# Shaping a minibinder against a bacterial thioesterase

Target, a bacterial thioesterase or one domain of it: MTDQELEFNDDVFVFETVMRVRNTEIDVGQHLTLESLITLLAEARARFLYSKGIKEINSDYQGLIISDLQLKVVSRVRAREELLFELGVEQISDKSGDMAIKVTRMYDGSLVAKARKRFIQYDYRSNKAISFHNDIKEALEQKPF

Starting minibinder, 63 residues: MKVEAKVEWDPAGGKAHVKVDGLDDIDATVNLRWDFEEKIFTLTVKDKNDNEVTVTQKTNLRF

Folding the sequences together gives this model.
Amino acid sequence: MTDQELEFNDDVFVFETVMRVRNTEIDVGQHLTLESLITLLAEARARFLYSKGIKEINSDYQGLIISDLQLKVVSRVRAREELLFELGVEQISDKSGDMAIKVTRMYDGSLVAKARKRFIQYDYRSNKAISFHNDIKEALEQKPF
Amino acid sequence: MKVEAKVEWDPAGGKAHVKVDGLDDIDATVNLRWDFEEKIFTLTVKDKNDNEVTVTQKTNLRF
């Protein structure tokens, strides 16, 4: 995964959620911190997985974990701005998948950030990566239309 | 640019807790990678002037 490949086809995005930046998420410079942005990206992913009926850890102690994050921050964000998070799966194989995330301002649609999260299916009992279950792959590849 | 990072990987939530000082200007690039064999998180932050900081941290996974 290379930094120059944060270019996404618009068709990849199948899920949206909106989050408003809070006063607790800015620094003394009045802008959203990198740490807070990463936390908001994690919340957006959690909402996406929930919408697909995917638990972060299932009853067999298997979960979807992040092996890589690629993030480009394009513009500053202030408190009380509302951000649109668009998410989708770029590809998924037997071993890994790539989740695309695009963050824009609700006010004018301007780009705030782009991210790619590489995820794997992990078995916490054996402490190793495993192949994706077919129902997980099917759920993540399913378009809403 | 001075970067202090604390990376806490949360496998259940797929989160990384990153605290970076002095990075409040835009066009920063962030890469976070996990090496499962060595149990190492690597954070690389590159600002718009190509100043780059890499932090590597071992973690205690539960299993």
């Amino acid at each position: 995964m290379t930094d120059q490949e944060l270019e996404f086809n618009d068709d990849v995005f199948v899920f949206e959620t909106v989050m408003r930046v809070r006063n607790t998420e800015i620094d003394v410079g009045q802008h959203l911190t990198l740490e807070s942005l990463i936390t908001l990206l994690a919340e957006a992913r959690a909402r996406f997985l929930y919408s697909k009926g995917i638990k972060e850890i299932n009853s067999d102690y298997q979960g979807l974990i992040i092996s890589d994050l690629q993030l480009k921050v394009v513009s500053r964000v202030r408190a009380r701005e509302e951000l649109l998070f668009e998410l989708g799966v770029e590809q998924i194989s037997d071993k890994s998948g790539d989740m695309a995330i695009k963050v824009t301002r609700m006010y004018d649609g301007s780009l705030v950030a782009k991210a790619r999260k590489r995820f794997i299916q992990y078995d916490y009992r054996s402490n190793k990566a495993i192949s994706f279950h077919n129902d997980i792959k099917e759920a993540l590849e399913q378009k809403p239309f | 640019m001075k970067v202090e990072a604390k990376v806490e990987w949360d496998p259940a939530g797929g989160k990384a807790h990153v605290k970076v000082d002095g990075l409040d200007d835009i066009d920063a690039t962030v890469n976070l990678r996990w090496d499962f064999e060595e149990k190492i998180f690597t954070l690389t932050v590159k600002d718009k002037n190509d100043n780059e900081v890499t932090v590597t941290q071992k973690t205690n996974l539960r299993f």

The site centres on a target strand running through S67 to V73. Binder strand 3 pairs with it through backbone hydrogen bonds, while strand 2 rests against the helix bearing target L34, I38 and A42. Binder loops reach target R76 at one end and target Y124 at the other.

All structures and outcomes here are computed predictions, not experimental measurements. Each mutant is built from and compared with the incumbent, the best design so far, and its substitutions carry forward only if it takes that place.

## Mutant 1

I26->E/N31->T makes no appreciable predicted difference. Binder I26 lies against target V74, S75 and R76, whereas glutamate only skims them. Binder position 31 is marginal with either side chain, and the backbone of binder A12 picks up a hydrogen bond to target R45.

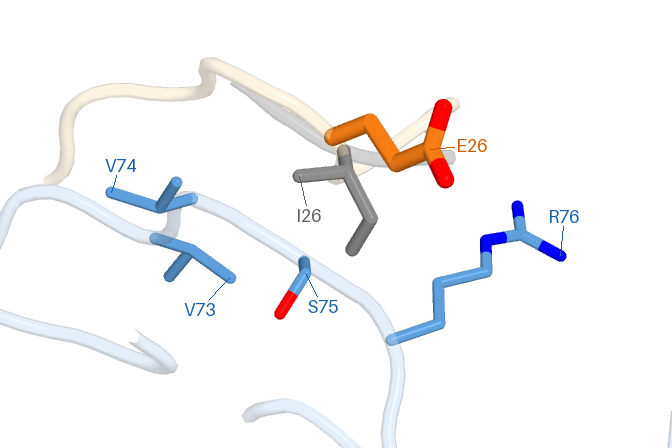
I26->E beside target V73 to R76, with the old side chain gray, the new one orange and target residues blue. The close-ups each come from a single predicted structure, whose polar contacts are dashed; a bond that most other predictions lack is treated as absent in the text.

## Mutant 2

V18->I/L32->R brings a large predicted loss. In the incumbent, binder V18 meets target I38, and binder L32 pairs its backbone with target L69. The mutant cannot be placed reliably. A long, charged side chain may disturb the pairing strand, but neither substitution is tested alone.

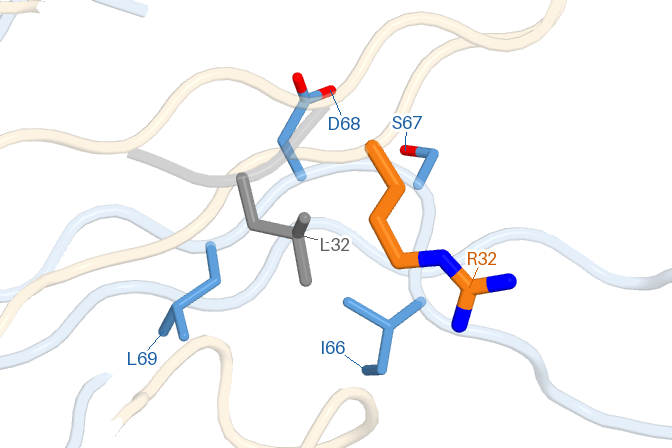
L32->R laid onto the incumbent's pose, near target I66 to L69.

## Mutant 3

With D24->Q/W34->F, the prediction holds level. Binder F34 keeps the backbone bond to target S67 but gives up tryptophan's packing there, while binder W9 and F36 gain contact with target I66, perhaps compensating. Loop position 24 still only brushes target R76.

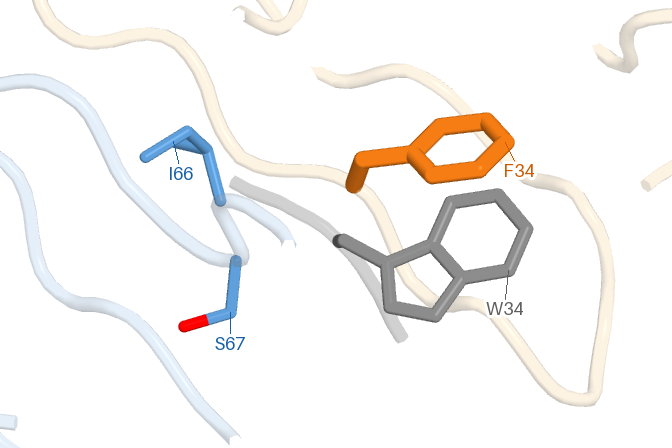
W34->F beside target I66 and S67.

## Mutant 4

A12->K/F63->T is a predicted draw. In the binder's loops, K12 settles against target I57 and Y124, which alanine hardly reaches, and T63 retains target Y124 but lets go of N127. Added contact need not improve a design.

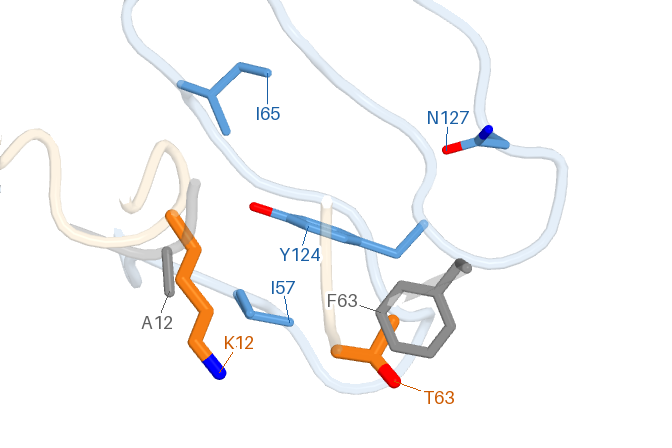
A12->K/F63->T with target I57, I65, Y124 and N127.

## Mutant 5

L32->H/W34->H gives a predicted loss. Both strand 3 positions keep their backbone bonds. Binder H32 even adds packing with target L69, while H34 loses it with target S67. Since phenylalanine loses that same contact harmlessly, histidine's polarity at one or both positions is a likelier cause.

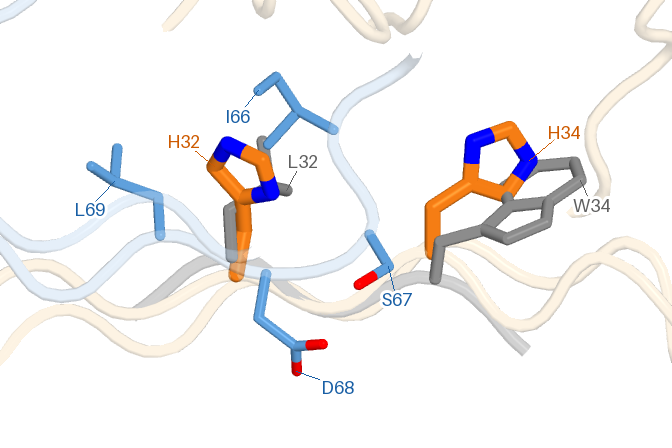
L32->H/W34->H along target I66 to L69.

## Mutant 6

V20->I/K39->R leaves the prediction essentially unchanged. On strand 2, isoleucine covers target L34 as valine does, suggesting room for an extra carbon in this hydrophobic contact. On strand 4, either basic residue merely grazes target N127.

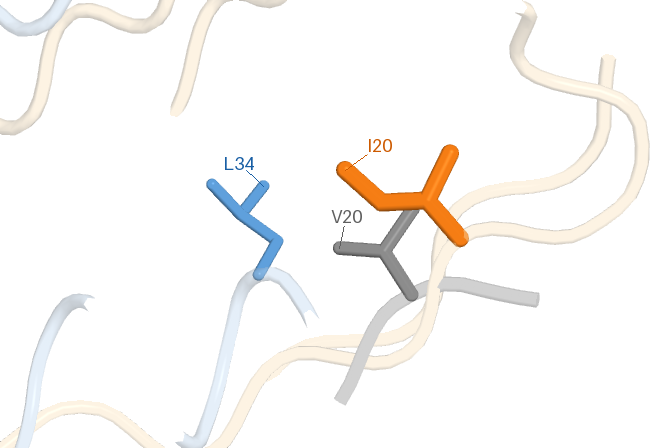
V20->I against target L34.

## Mutant 7

A16->E/N31->Y yields neither a predicted gain nor a loss. Tyrosine extends from strand 3 to target M1 and Q70, where asparagine makes little contact. Binder position 16 trades a faint touch of target I38 for equally faint ones with E35 and T39.

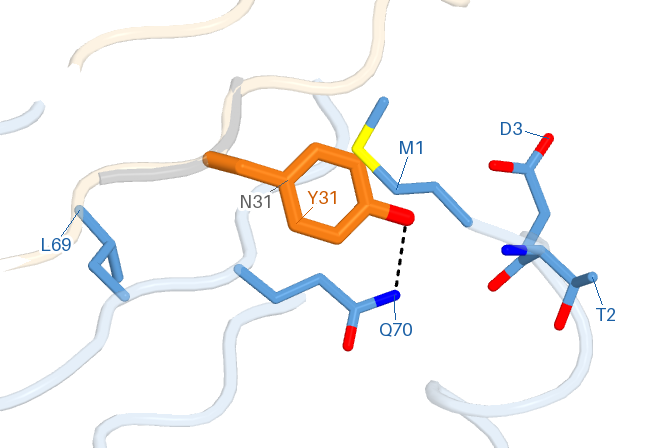
N31->Y with target M1, T2, D3, L69 and Q70.

## Mutant 8

D24->N/K39->R roughly ties with the incumbent in the prediction. Charged or neutral, binder position 24 stays at the fringe of target R76, and position 39 loses its tenuous contact with target N127. Neither seems to contribute much here.

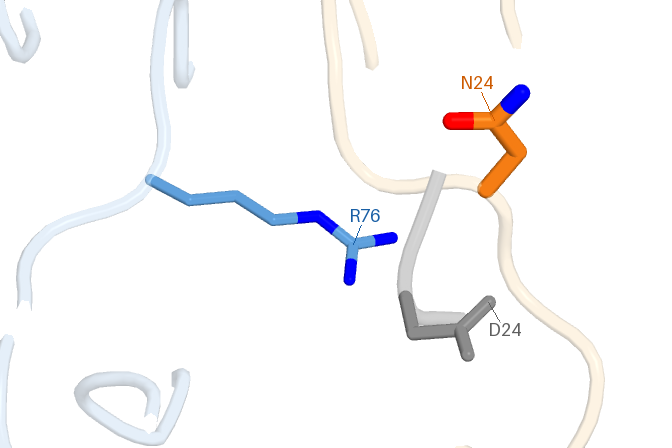
D24->N near target R76, with the old binder laid onto the new pose.

## Mutant 9

For G14->Q/N31->I, the predicted result is flat. Binder Q14, on strand 2, forms a hydrogen bond to the backbone of target I66, which glycine scarcely contacts. Binder I31 stays peripheral. The contacts do not explain why the new bond brings no benefit.

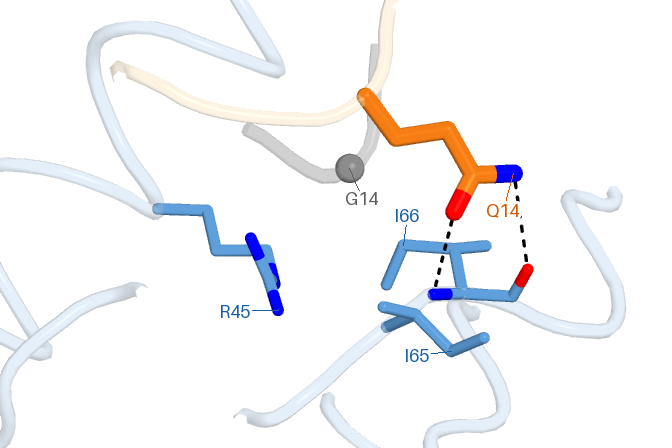
G14->Q with target R45, I65 and I66.

## Mutant 10

L32->R/F63->W suffers a large predicted loss. No dependable pose emerges, so the fate of binder L32's pairing with target L69, and of F63's contacts with target Y124 and N127, is unknown. Arginine is the main suspect, since mutant 2 shares it and position 63 tolerates threonine.

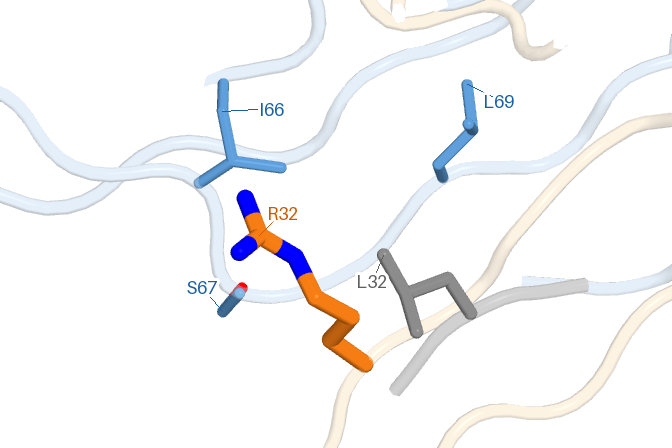
L32->R laid onto the incumbent's pose, beside target I66, S67 and L69.

## Mutant 11

A12->G/N31->R is predicted to be neutral. Unlike asparagine, binder R31 reaches firmly to target Q70 and D68, forming a salt bridge with the latter. Loop position 12 remains marginal. The bridge may be too exposed to water to add much, and the starting design remains the incumbent.

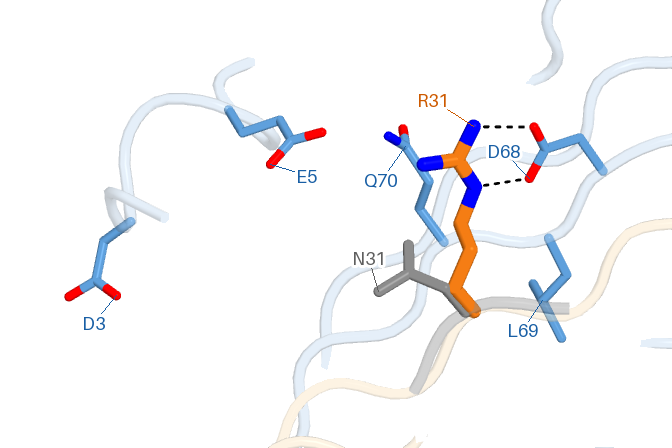
N31->R with target D3, E5, D68, L69 and Q70.

## Mutant 12

G13->S/K15->D produces a predicted gain and becomes the incumbent. On strand 2, binder K15 simply rests on target A42. Aspartate keeps that contact, adds target I66 and forms salt bridges with target R45 and K117. The backbone of binder loop residue 13, previously just brushing target R45, now hydrogen bonds to it. Binder G14 also pairs with target I66, and binder H17 bonds to target T39.

Reversing a positive charge beside two basic target residues plausibly helps, although the serine may share the credit.

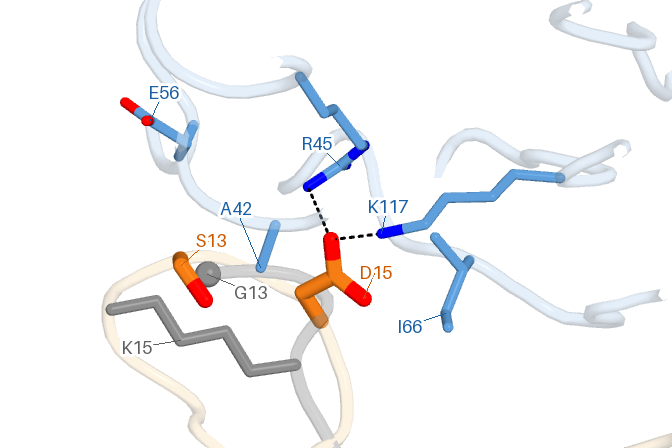
G13->S/K15->D among target A42, R45, E56, I66 and K117.

## Mutant 13

D15->I/V18->A results in a predicted loss. Isoleucine cannot form the salt bridges to target R45 and K117, and alanine no longer covers target I38. The pose shifts, replacing the backbone bonds of binder S13 and G14 with ones from P11 and A12. Strand 2 appears to need its charge, its hydrophobic contact, or both to hold its position.

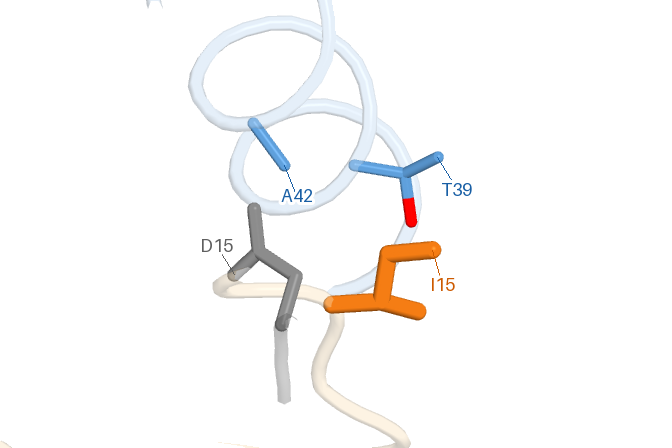
D15->I near target T39 and A42, with the old binder laid onto the new pose.

## Mutant 14

I26->E/R33->H earns a predicted gain, and both substitutions join S13 and D15 in the incumbent. Binder E26 drops isoleucine's contact with target S75 but adds a salt bridge to R76. On strand 3, binder H33 stays against target D68, with a hydrogen bond replacing arginine's salt bridge.

The same glutamate gives neither a bridge nor a gain in mutant 1, so its value may depend on the surrounding sequence, or the histidine may be responsible.

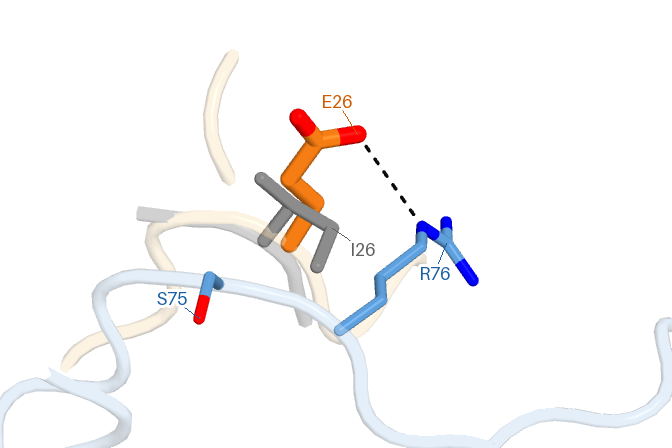
I26->E beside target S75 and R76.

## Mutant 15

After K48->R/F63->Q, the prediction stands about where it was. Binder loop position 48 has no lasting target contact either way. Glutamine abandons the contacts of binder F63 with target I57, Y61 and Y124, suggesting that this terminal packing is dispensable.

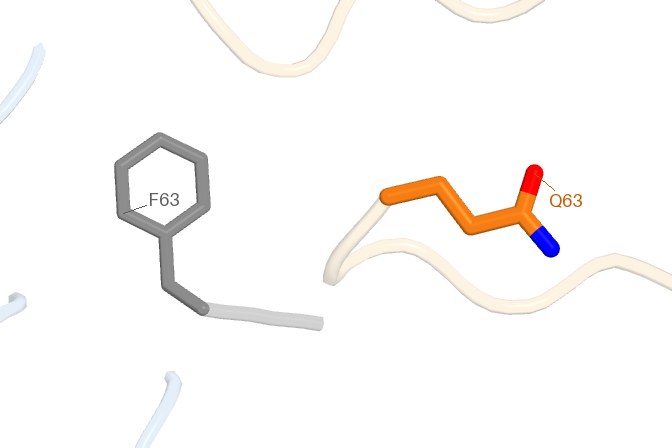
F63->Q with the old binder laid onto the new pose and no target residue near enough to draw.

## Mutant 16

G14->D/D27->E leads to a predicted loss. Binder position 14 stops pairing with target I66, and position 27 loses its backbone bonds to target K72 and V73. Both ends of the pairing thus loosen, a likely cause of the loss, though the blame cannot be divided. Side-chain changes can cost backbone bonds.

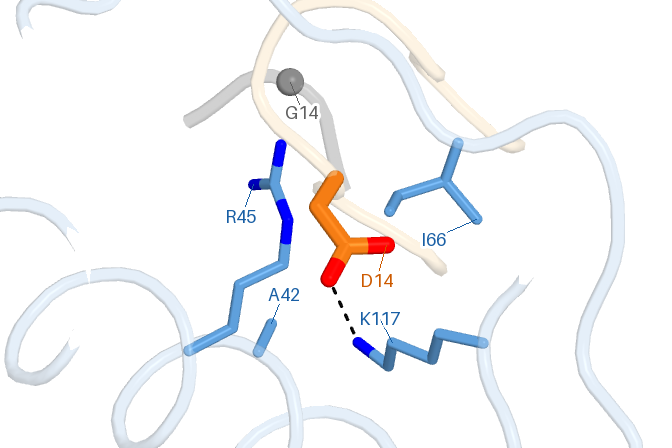
G14->D near target A42, R45, I66 and K117, with the old binder laid onto the new pose.

## Mutant 17

K6->E/F63->P has little predicted effect. Binder position 6, on strand 1, stays off the interface. Proline keeps only target Y124 of phenylalanine's partners, and binder W34 loses target I65 and Y122 without evident cost. The binder's terminus again looks permissive.

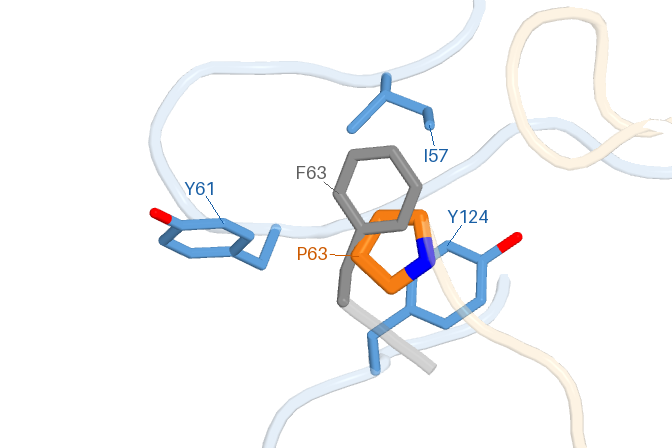
F63->P with target I57, Y61 and Y124.

## Mutant 18

G14->Q/D25->L delivers a predicted gain and takes over as incumbent. Binder Q14 preserves glycine's backbone pairing with target I66, nestles among target E56, I57, G63, I65 and Y124, and hydrogen bonds to Y124. In the binder loop, L25 lies against target T33, L34 and V73, a largely nonpolar patch that aspartate only skims. Meanwhile, binder D15 loses target A42, and binder H17 loses target T39.

Both new side chains plausibly fill unused space. Glutamine brings no gain in mutant 9, however, so it may need the backbone pairing already in place, or leucine may supply the benefit.

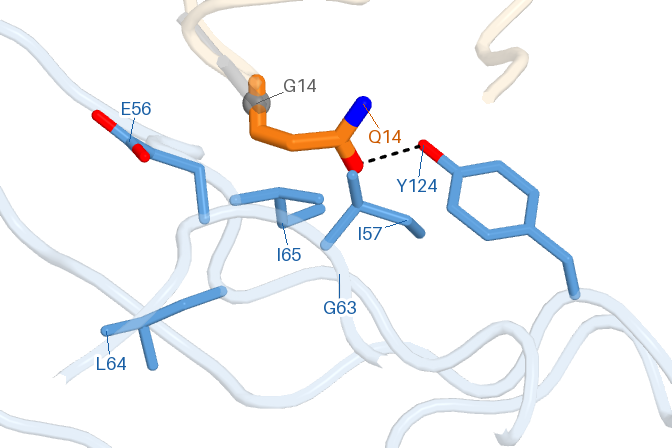
G14->Q among target E56, I57, G63, L64, I65 and Y124.

## The resulting design

The best design overall is mutant 18: MKVEAKVEWDPASQDAHVKVDGLDLEDATVNLHWDFEEKIFTLTVKDKNDNEVTVTQKTNLRF

It carries G13->S/G14->Q/K15->D/D25->L/I26->E/R33->H. Its predicted gain over the start is large, and its interface is modelled with confidence.

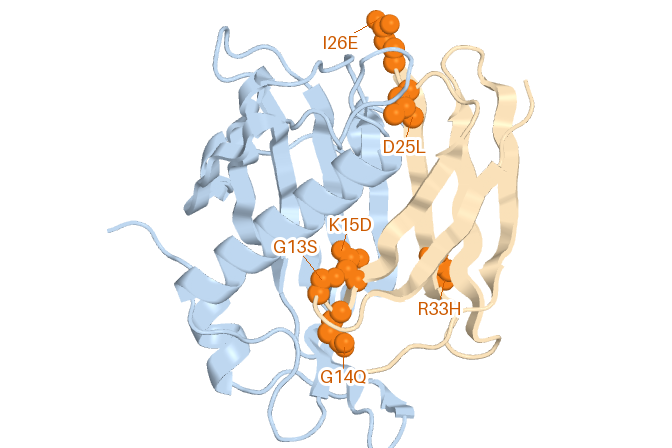
The final complex, with the target pale blue, the binder pale orange and side chains that differ from the start as orange spheres.

## What this target wants

The predictions favor continuous backbone pairing: binder D27, A28, V30, L32 and W34 along target V73 to S67, extended by binder Q14 to target I66. Around it they favor hydrophobic side chains, with binder V18 on target I38, binder V20, L25 and V30 around target L34, and binder W9 and F36 on target I65.

The favored polar residues, each introduced alongside another substitution, are an acid at binder 15 near target K117 and R45, an acid at 26 facing target R76, serine at 13 by target R45, glutamine at 14 reaching target Y124, and histidine at 33 against target D68. Binder positions 31 and 63 accept varied chemistry with little effect.

The predictions most strongly disfavor designs with arginine at binder 32. They also count against paired histidines at 32 and 34, removing the acid at 15 while shrinking 18, and combining aspartate at 14 with glutamate at 27.